# Shaping a nanobody against phosphoglycerate mutase

The starting design is a 116-residue nanobody that sits against a mostly helical patch of phosphoglycerate mutase from Bacillota. All structures and binding effects described here are predicted by computation, and none has been measured.

Target sequence: MERAIIYYAKTGLEATDHFVPELLEKYCKDNGYEIVAMLSEPASTEGVSFSMKYAIIGLNMEEDVNTIITLSKDMIGATDETVIDTLGKLSEYDIYVEDINGELEECYEMMYKEPVQESDIRGLVLDTVSKFYHNIRDGR

Starting nanobody: QLQLVESGGGLVQAGGSLRLSCTASGSTGGMGWFRQGPGKEREFVAYIRRSGSKTYYADSVKGRFTISRDNAKNTLYLQMNSLKSEDTAVYYCAALYKTEDFEFVWGKGTRVTVSS

The two are predicted to dock like this:
């Protein structure tokens, strides 16, 4: 069974904050994820806070968990720039984020378009994307 | 609330050694060392699981630094050998800690300056 951490940002609206974790738990159950931890914090313009990023990294090292499940791109950051920066930081530790809405796949594709030598990038991008996809989709 | 207190920082010549210590006020999960050099973001240095069974190192310190812990004393150590000027930074102790939610608790840091 694939292992995952649930992460979501709370809006302060009781109805929404109540149902989001239930949706994420159901998504994990339906997709064969074992939930290692559930993390939440108040939503902010920072997106995933500095402390929460390192809590995720610490759990990765403590529990050998590489997958974060969240609801949407907006849970990760307020702008595409913030989202890409956060995904980049987490990927340094082989931590990848999957969202129920399917919005983050495009962000990951965009992260690997920036130029270096094209031959080096193509080989690296294909290998990295294959490994990322394999790690996320390799349930059992 | 969990408190972390670092010690052992100071001025050392390149090629020298230092040992950092960090004492936690109570039980923790895994613990680690991070550092922040001048004008840089805080970066990972080393991490050790609560059990001590597995350790992790940044590539830049592998083979030179050794992380260890003594759970009976709630104390984390970092033995730093073959120090380079690039190792100059404030070193922060950190611990994974759970009350209702997981958090990463930080110490106030200890300064290490490596002179050439």
């Amino acid at each position: 069974m694939e292992r995952a951490i649930i992460y979501y940002a709370k809006t302060g609206l009781e109805a929404t904050d109540h149902f989001v974790p239930e949706l994420l738990e159901k998504y994990c159950k339906d997709n064969g994820y074992e939930i290692v931890a559930m993390l939440s914090e108040p939503a902010s313009t920072e997106g995933v806070s500095f402390s929460m990023k390192y809590a995720i990294i610490g759990l990765n090292m403590e529990e050998d968990v590489n997958t974060i499940i969240t609801l949407s791109k907006d849970m990760i950051g307020a702008t595409d720039e913030t989202v890409i920066d956060t995904l980049g930081k987490l990927s340094e530790y082989d931590i990848y984020v999957e969202d129920i809405n399917g919005e983050l796949e495009e962000c990951y594709e965009m992260m690997y378009k920036e130029p270096v030598q094209e031959s080096d990038i193509r080989g690296l991008v294909l290998d990295t994307v294959s490994k990322f996809y394999h790690n996320i989709r390799d349930g059992r | 609330q969990l408190q972390l207190v670092e010690s052992g920082g100071g001025l050392v010549q390149a090629g020298g050694s230092l040992r950092l210590s960090c004492t936690a006020s109570g039980s923790t999960g895994g613990m680690g060392w991070f550092r922040q050099g001048p004008g840089k973001e805080r970066e990972f240095v080393a991490y050790i699981r609560r059990s001590g069974s597995k350790t992790y190192y940044a590539d830049s310190v592998k083979g030179r630094f050794t992380i260890s812990r003594d759970n009976a004393k709630n104390t984390l150590y970092l033995q730093m050998n073959s120090l380079k000027s690039e190792d100059t930074a404030v070193y922060y102790c950190a611990a994974l800690y759970k009350t209702e939610d997981f958090e990463f608790v930080w110490g106030k840091g200890t300064r290490v300056t490596v002179s050439s």

Numbering runs sequentially along each chain, without an antibody scheme. The binder's F34, F104 and W106 gather around target Y54, while its L96 and F102 cover target L59. At the polar end of the site, binder G30, Y47, R49 and R50 hydrogen-bond to target E62, and binder R49 and K54 form salt bridges with target D64.

## Trial 1

What does L96I+F102K+F104L do to the starting design?

It brings a large predicted loss. The original residues cover target A37, Y54, A55, L59 and E62, and the variant cannot be placed reliably. Removing aromatic rings and bringing a charge to a mostly nonpolar surface may both contribute.

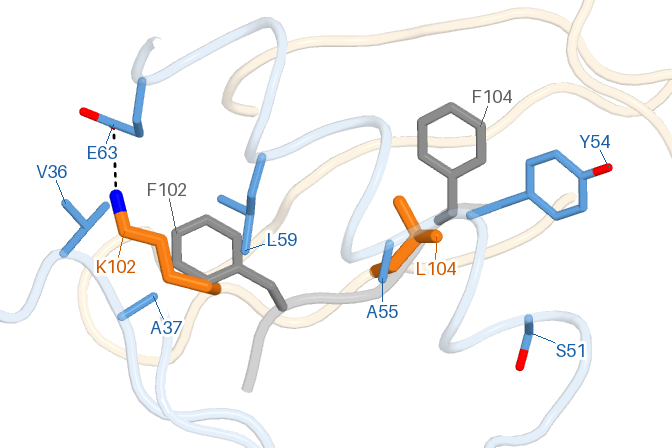
Binder F102K+F104L is shown near target A37, Y54 and L59, with old side chains gray, new ones orange and target residues blue. Only one of the repeated predictions is pictured each time, with dashes for its possible hydrogen bonds; the discussion ignores those that don't recur across predictions.

## Trial 2

How does R49H+L96M fare?

The result is a predicted loss, with no dependable pose. Binder R49 normally reaches the backbone of target M61 and E62 and pairs with D64. A rigid histidine ring may fit that spot poorly, though binder M96 may also disturb packing against target L59.

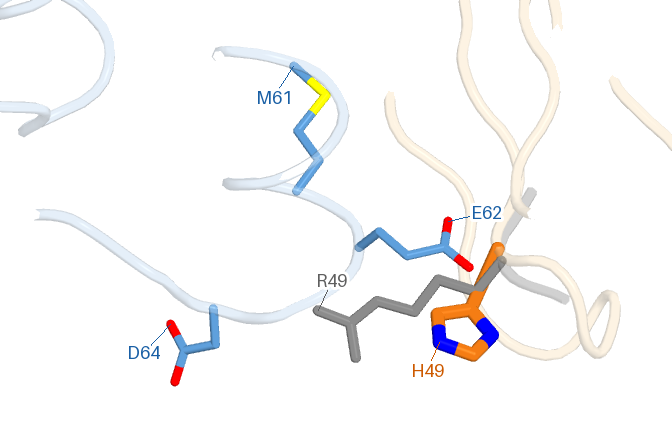
Binder R49H is shown with target M61, E62 and D64.

## Trial 3

What happens with G30D+R49H?

A large loss is predicted, and the binding geometry becomes uncertain. The backbone of binder G30 bonds to target E62, and a charged side chain may be hard to accommodate so close to the helix. Its effect cannot be separated from that of the histidine.

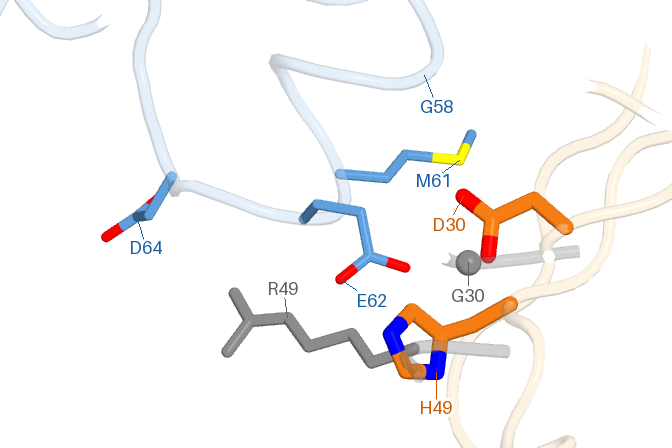
Binder G30D+R49H appears beside target G58, M61, E62 and D64.

## Trial 4

Where does Y47F+R49L+E103T leave the design?

It ends in a predicted loss, without a trustworthy pose. Binder Y47 gives up the hydroxyl that can bond to target G58 and E62, which is a plausible cost. The polar contacts of binder R49 go at the same time, whereas binder E103 only grazes target A55 to begin with.

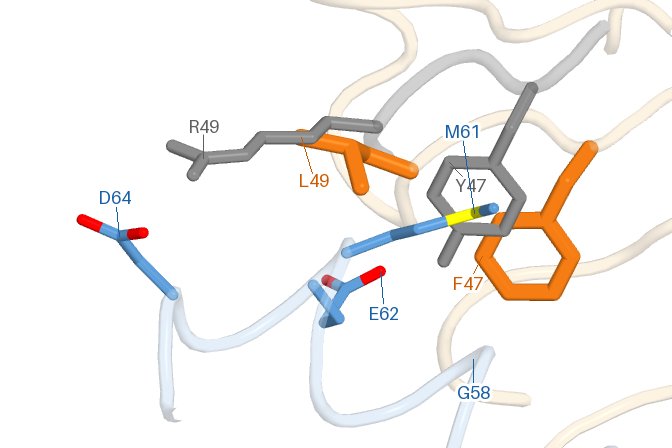
Binder Y47F+R49L is drawn with target G58, M61, E62 and D64.

## Trial 5

What comes of R49K+Y56L?

Predicted binding is about unchanged, so the starting design remains the current lead. Binder K49 keeps a bond to the backbone of target M61 but lacks the D64 salt bridge. Binder L56 trades tyrosine's bond to target M61 for contact with Y93. Together with shifts nearby, the new packing may offset the lost polar contacts.

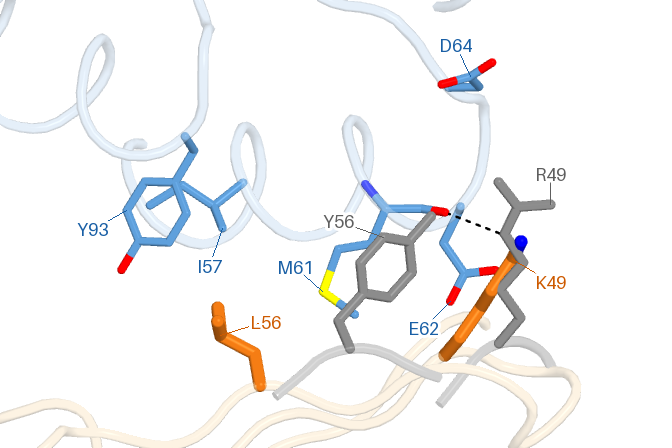
Binder R49K+Y56L is shown among target M61, E62, D64 and Y93.

## Trial 6

How does the design respond to Y47S+F102I+F104W?

It suffers a large predicted loss and finds no reliable position on the target. Serine is probably too short to replace binder Y47 along target G58, M61 and E62. The other two mutations reshape the surface that meets target A37, Y54, A55 and L59, so the cost may be shared.

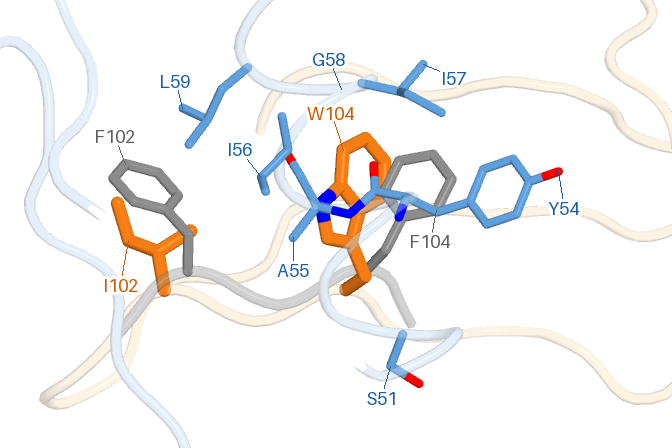
Binder F102I+F104W, laid onto the earlier design's pose, is shown by target Y54, A55 and L59.

## Trial 7

What is the effect of G29Y+T99G+F102W?

This is a predicted gain, and all three mutations pass into the current lead. Binder Y29 rests against target E62, where glycine has no lasting contact. Binder W102 keeps phenylalanine's contacts with target A37 and L59 and extends to L39.

Binder position 99 has no stable contact before or after, and binder R42 loses its backbone bond to target Y54. The added aromatic surface is the likeliest source of the improvement, although neither ring is tested alone.

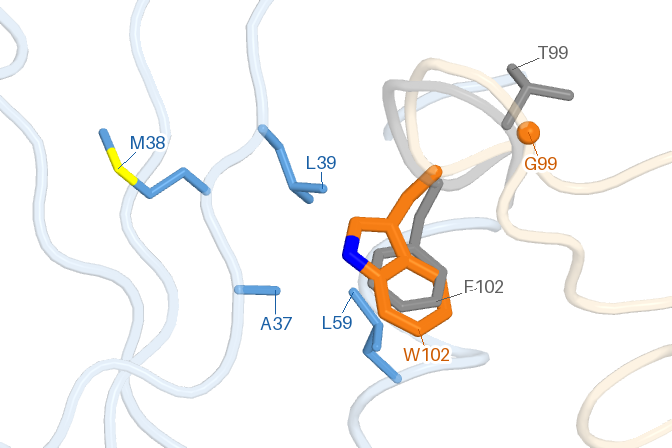
Binder T99G+F102W appears with target A37, M38, L39 and L59.

## Trial 8

How does R49K+Y56M+E103K compare with the current lead?

The predictions show a gain, and this variant takes over as the current lead. Binder K49 lies against target M61 and E62 without arginine's hydrogen bond or salt bridge. Binder M56 drops tyrosine's bond to the target backbone but touches both M61 and Y93, and binder K103 makes no lasting contact.

Elsewhere, binder F44 shifts from target M61 and Y93 to Y54, binder F34 reaches target F50, and binder L96 reaches target A55. Trial 5 shows much the same rearrangement with no gain, so the difference may lie in methionine's fit or in the charge at position 103.

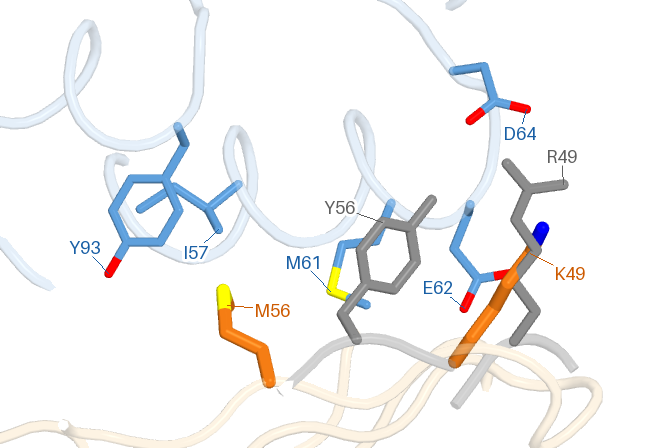
Binder R49K+Y56M is drawn near target M61, E62, D64 and Y93.

## Trial 9

What follows from R50G+T55V+F104W?

A loss is predicted. Binder G50 keeps the backbone bond to target E62, and binder W104 touches the same target S51, Y54 and A55 as phenylalanine. Binder V55 gives up only a faint contact with target M61. The salt bridge from binder K54 to target D64 disappears, but the contacts offer no clear explanation.

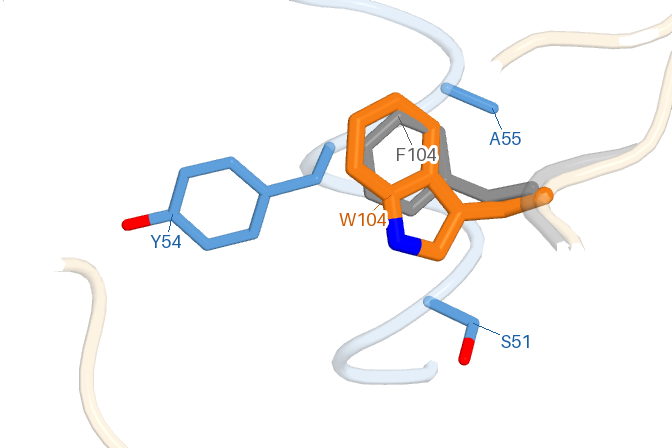
Binder F104W is shown against target S51, Y54 and A55.

## Trial 10

What does G30R+K54I bring?

It brings a large predicted loss, with no settled pose. Isoleucine cannot form binder K54's salt bridge with target D64. Arginine puts a long, charged side chain where binder G30 approaches the helix. With aspartate in trial 3, this suggests that position 30 takes either charge poorly, though both come with other mutations.

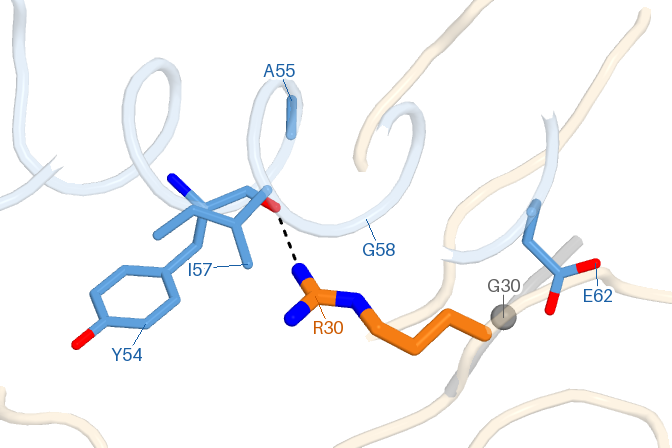
Binder G30R appears beside target Y54, A55, G58 and E62.

## Trial 11

How does G30F+K103E turn out?

The outcome is a large predicted gain, and the variant becomes the current lead. Binder F30 exchanges glycine's backbone bond to target E62 for packing across A55, G58, L59 and M61. Target G58 has no side chain, which probably leaves a shallow hollow in the helix that a flat ring can cover.

Binder Y47 now also lies against target Y54 and I57 and bonds to the backbone of Y54. Binder position 103 returns to its original glutamate and makes no steady contact either way, so the contacts point to the phenylalanine without proving it responsible.

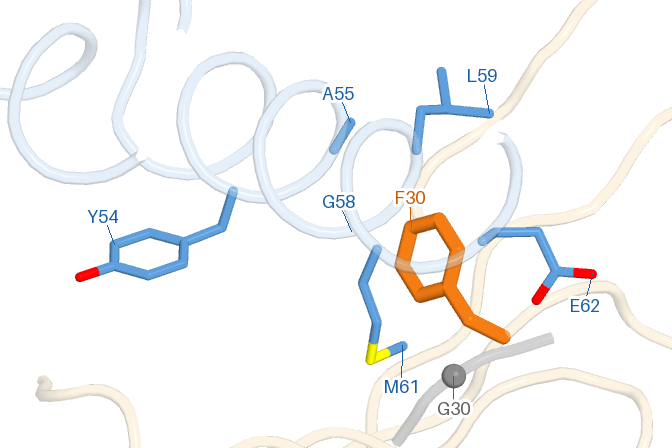
Binder G30F is shown with target A55, G58, L59 and M61.

## Trial 12

What changes with Y47F+I48Y+L96F?

The design takes a predicted loss. Binder F47 keeps the packing on target Y54, I57, G58 and M61 but cannot bond to the Y54 backbone. Binder Y48 stays at the margin, while binder F96 adds target L39 and A55 to its contact with L59.

Binder Y29 picks up contacts too, but binder F30 and K54 both leave target M61. The missing hydroxyl, or crowding by the larger rings, may outweigh the extra contacts.

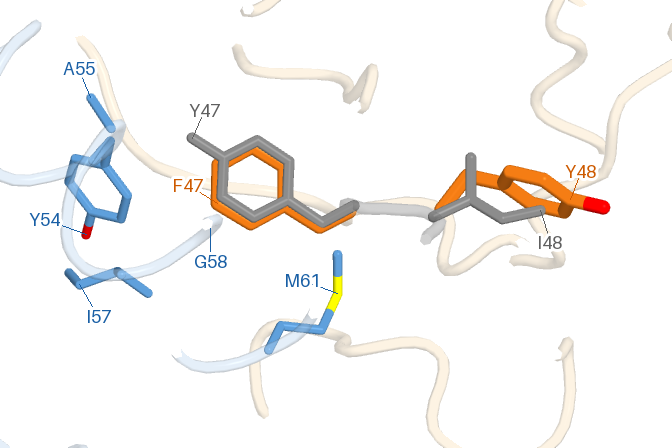
Binder Y47F+I48Y is drawn with target Y54, I57, G58 and M61.

## Trial 13

Where does F30Q+K54H+F104S take the design?

It leads to a large predicted loss, and the variant has no credible placement. Polar side chains replace the rings that cover target A55, G58, L59 and M61 on one side and S51 and Y54 on the other, probably stripping away central packing. Histidine is also unlikely to keep binder K54's salt bridge.

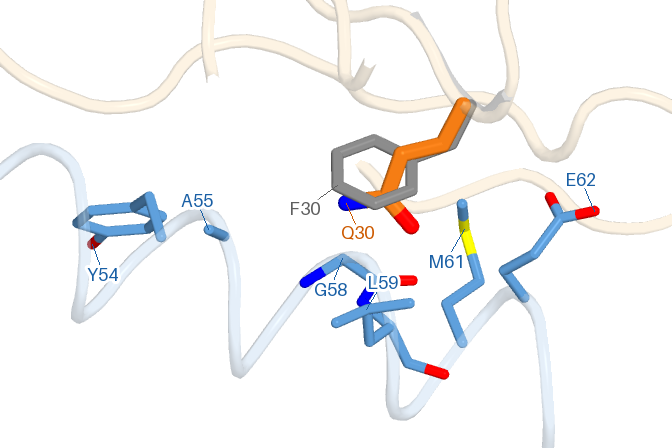
Binder F30Q, overlaid on the earlier design's pose, is shown near target A55, G58, L59 and M61.

## Trial 14

What is the result of F30G+K49R+D101S?

The predicted loss is large. Binder G30 recovers its backbone bond to target E62, and binder R49 again bonds to the backbone of target M61 and E62. Binder position 101 has no stable contact in either form.

The packing of binder F30 is gone, however, and binder Y47 loses its hold on target Y54 and I57. This mirrors trial 11 and supports the inference that the ring is worth more than the restored hydrogen bonds.

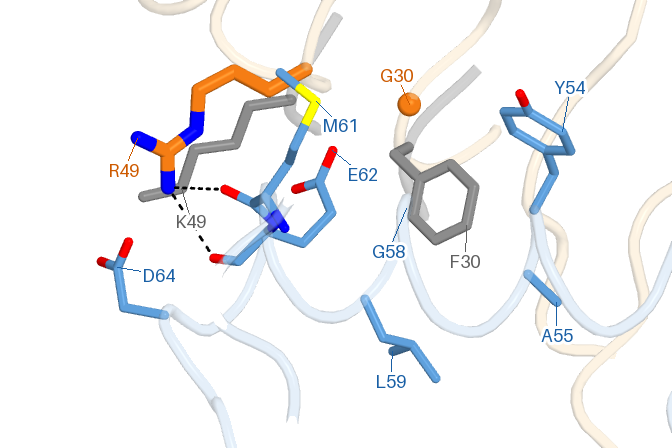
Binder F30G+K49R appears among target G58, M61, E62 and D64.

## Trial 15

How does Y29N+K49Y+F104L perform?

It gives a large predicted loss and an unresolved pose. Binder Y29 only brushes target E62 and E63 in the current lead, so the other sites seem likelier causes. Leucine may cover target S51, Y54 and A55 less well than binder F104, and tyrosine may be too bulky where binder K49 meets target E62.

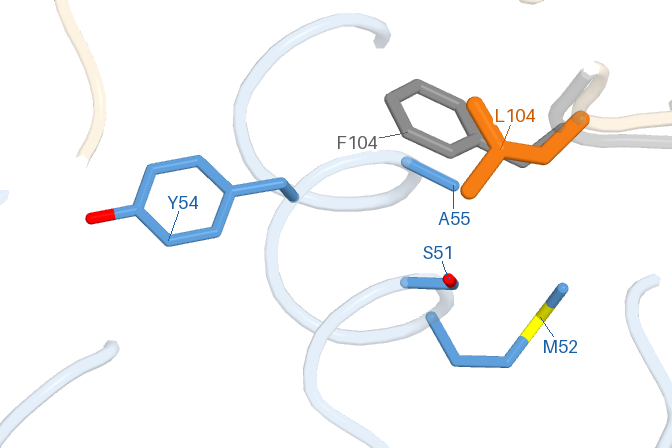
Binder F104L, placed on the earlier design's pose, is shown with target S51, Y54 and A55.

## Trial 16

What does K49T+K54M do?

Predicted binding stays about level, and the current lead is kept. Binder T49 retains contact with target E62 and adds M61. Binder M54 still touches target M61 but has no salt bridge to D64. Both positive charges go at little apparent cost, which suggests that pairing with this acidic edge is dispensable.

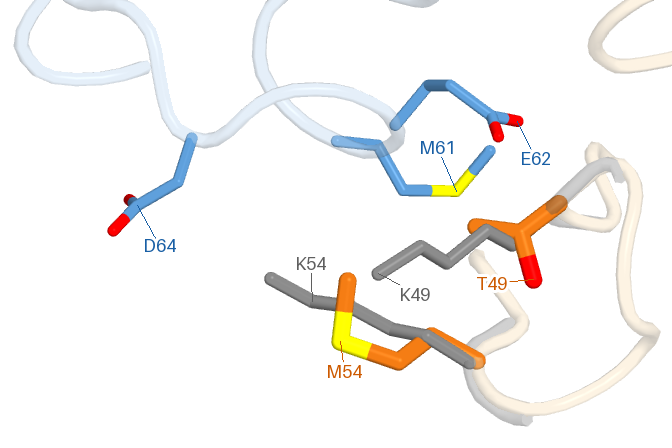
Binder K49T+K54M is drawn beside target M61, E62 and D64.

## Trial 17

What happens under K49Y+W102Y+F104Q?

The computation gives a large loss, with no pose firm enough to interpret. Binder W102 covers target A37, M38 and L39, and binder F104 covers target S51, Y54 and A55. A smaller ring and a polar amide may weaken both patches, and tyrosine at binder position 49 is again a possible burden.

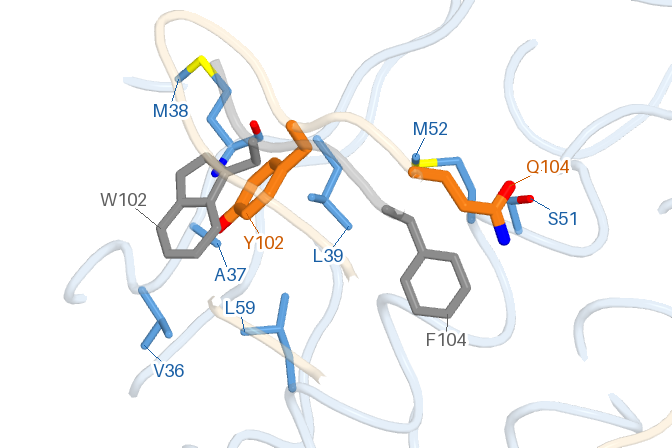
Binder W102Y+F104Q, laid onto the earlier design's pose, appears near target A37, M38, L39 and S51.

## The final design

The best design is the one from trial 11. It carries G29Y+G30F+R49K+Y56M+T99G+F102W and shows a large predicted gain over the start, with a confidently modelled interface.

Final nanobody: QLQLVESGGGLVQAGGSLRLSCTASGSTYFMGWFRQGPGKEREFVAYIKRSGSKTMYADSVKGRFTISRDNAKNTLYLQMNSLKSEDTAVYYCAALYKGEDWEFVWGKGTRVTVSS

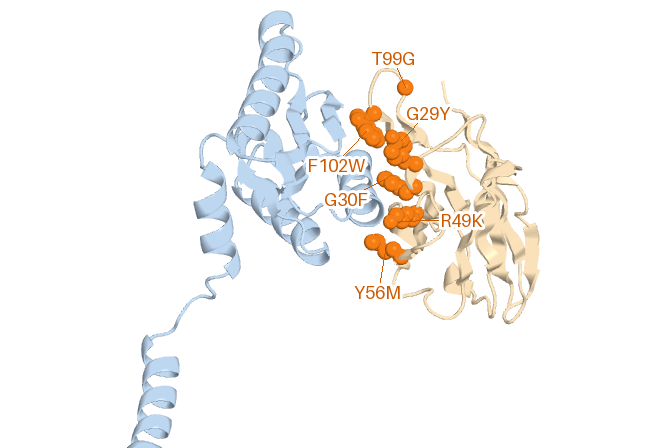
The whole final complex is shown with the target pale blue, the binder pale orange and the side chains that differ from the start as orange spheres.

## What this target wants from a binder

The predictions favor broad nonpolar coverage of the target helix from F50 to M61 and of the neighboring strand. The strongest case is for phenylalanine at binder position 30, over target G58. They also favor tyrosine at binder position 47, which both packs and bonds to the target backbone, phenylalanine at 104 against target Y54 and A55, and tryptophan at 102 along target A37 to L39. Binder L96 and M56 supply aliphatic packing on target L59 and on M61 and Y93, respectively. Binder F34, F44 and W106 surround target F50 and Y54 but are never varied.

Salt bridges to target D64 appear optional: binder position 49 tolerates lysine or threonine, and 54 tolerates methionine. The predictions disfavor glycine, charged or polar residues at binder position 30, rings at 49, removal of the tyrosine at 47, and every replacement tried at 104. Because each trial combines mutations, these preferences for single positions remain inferences.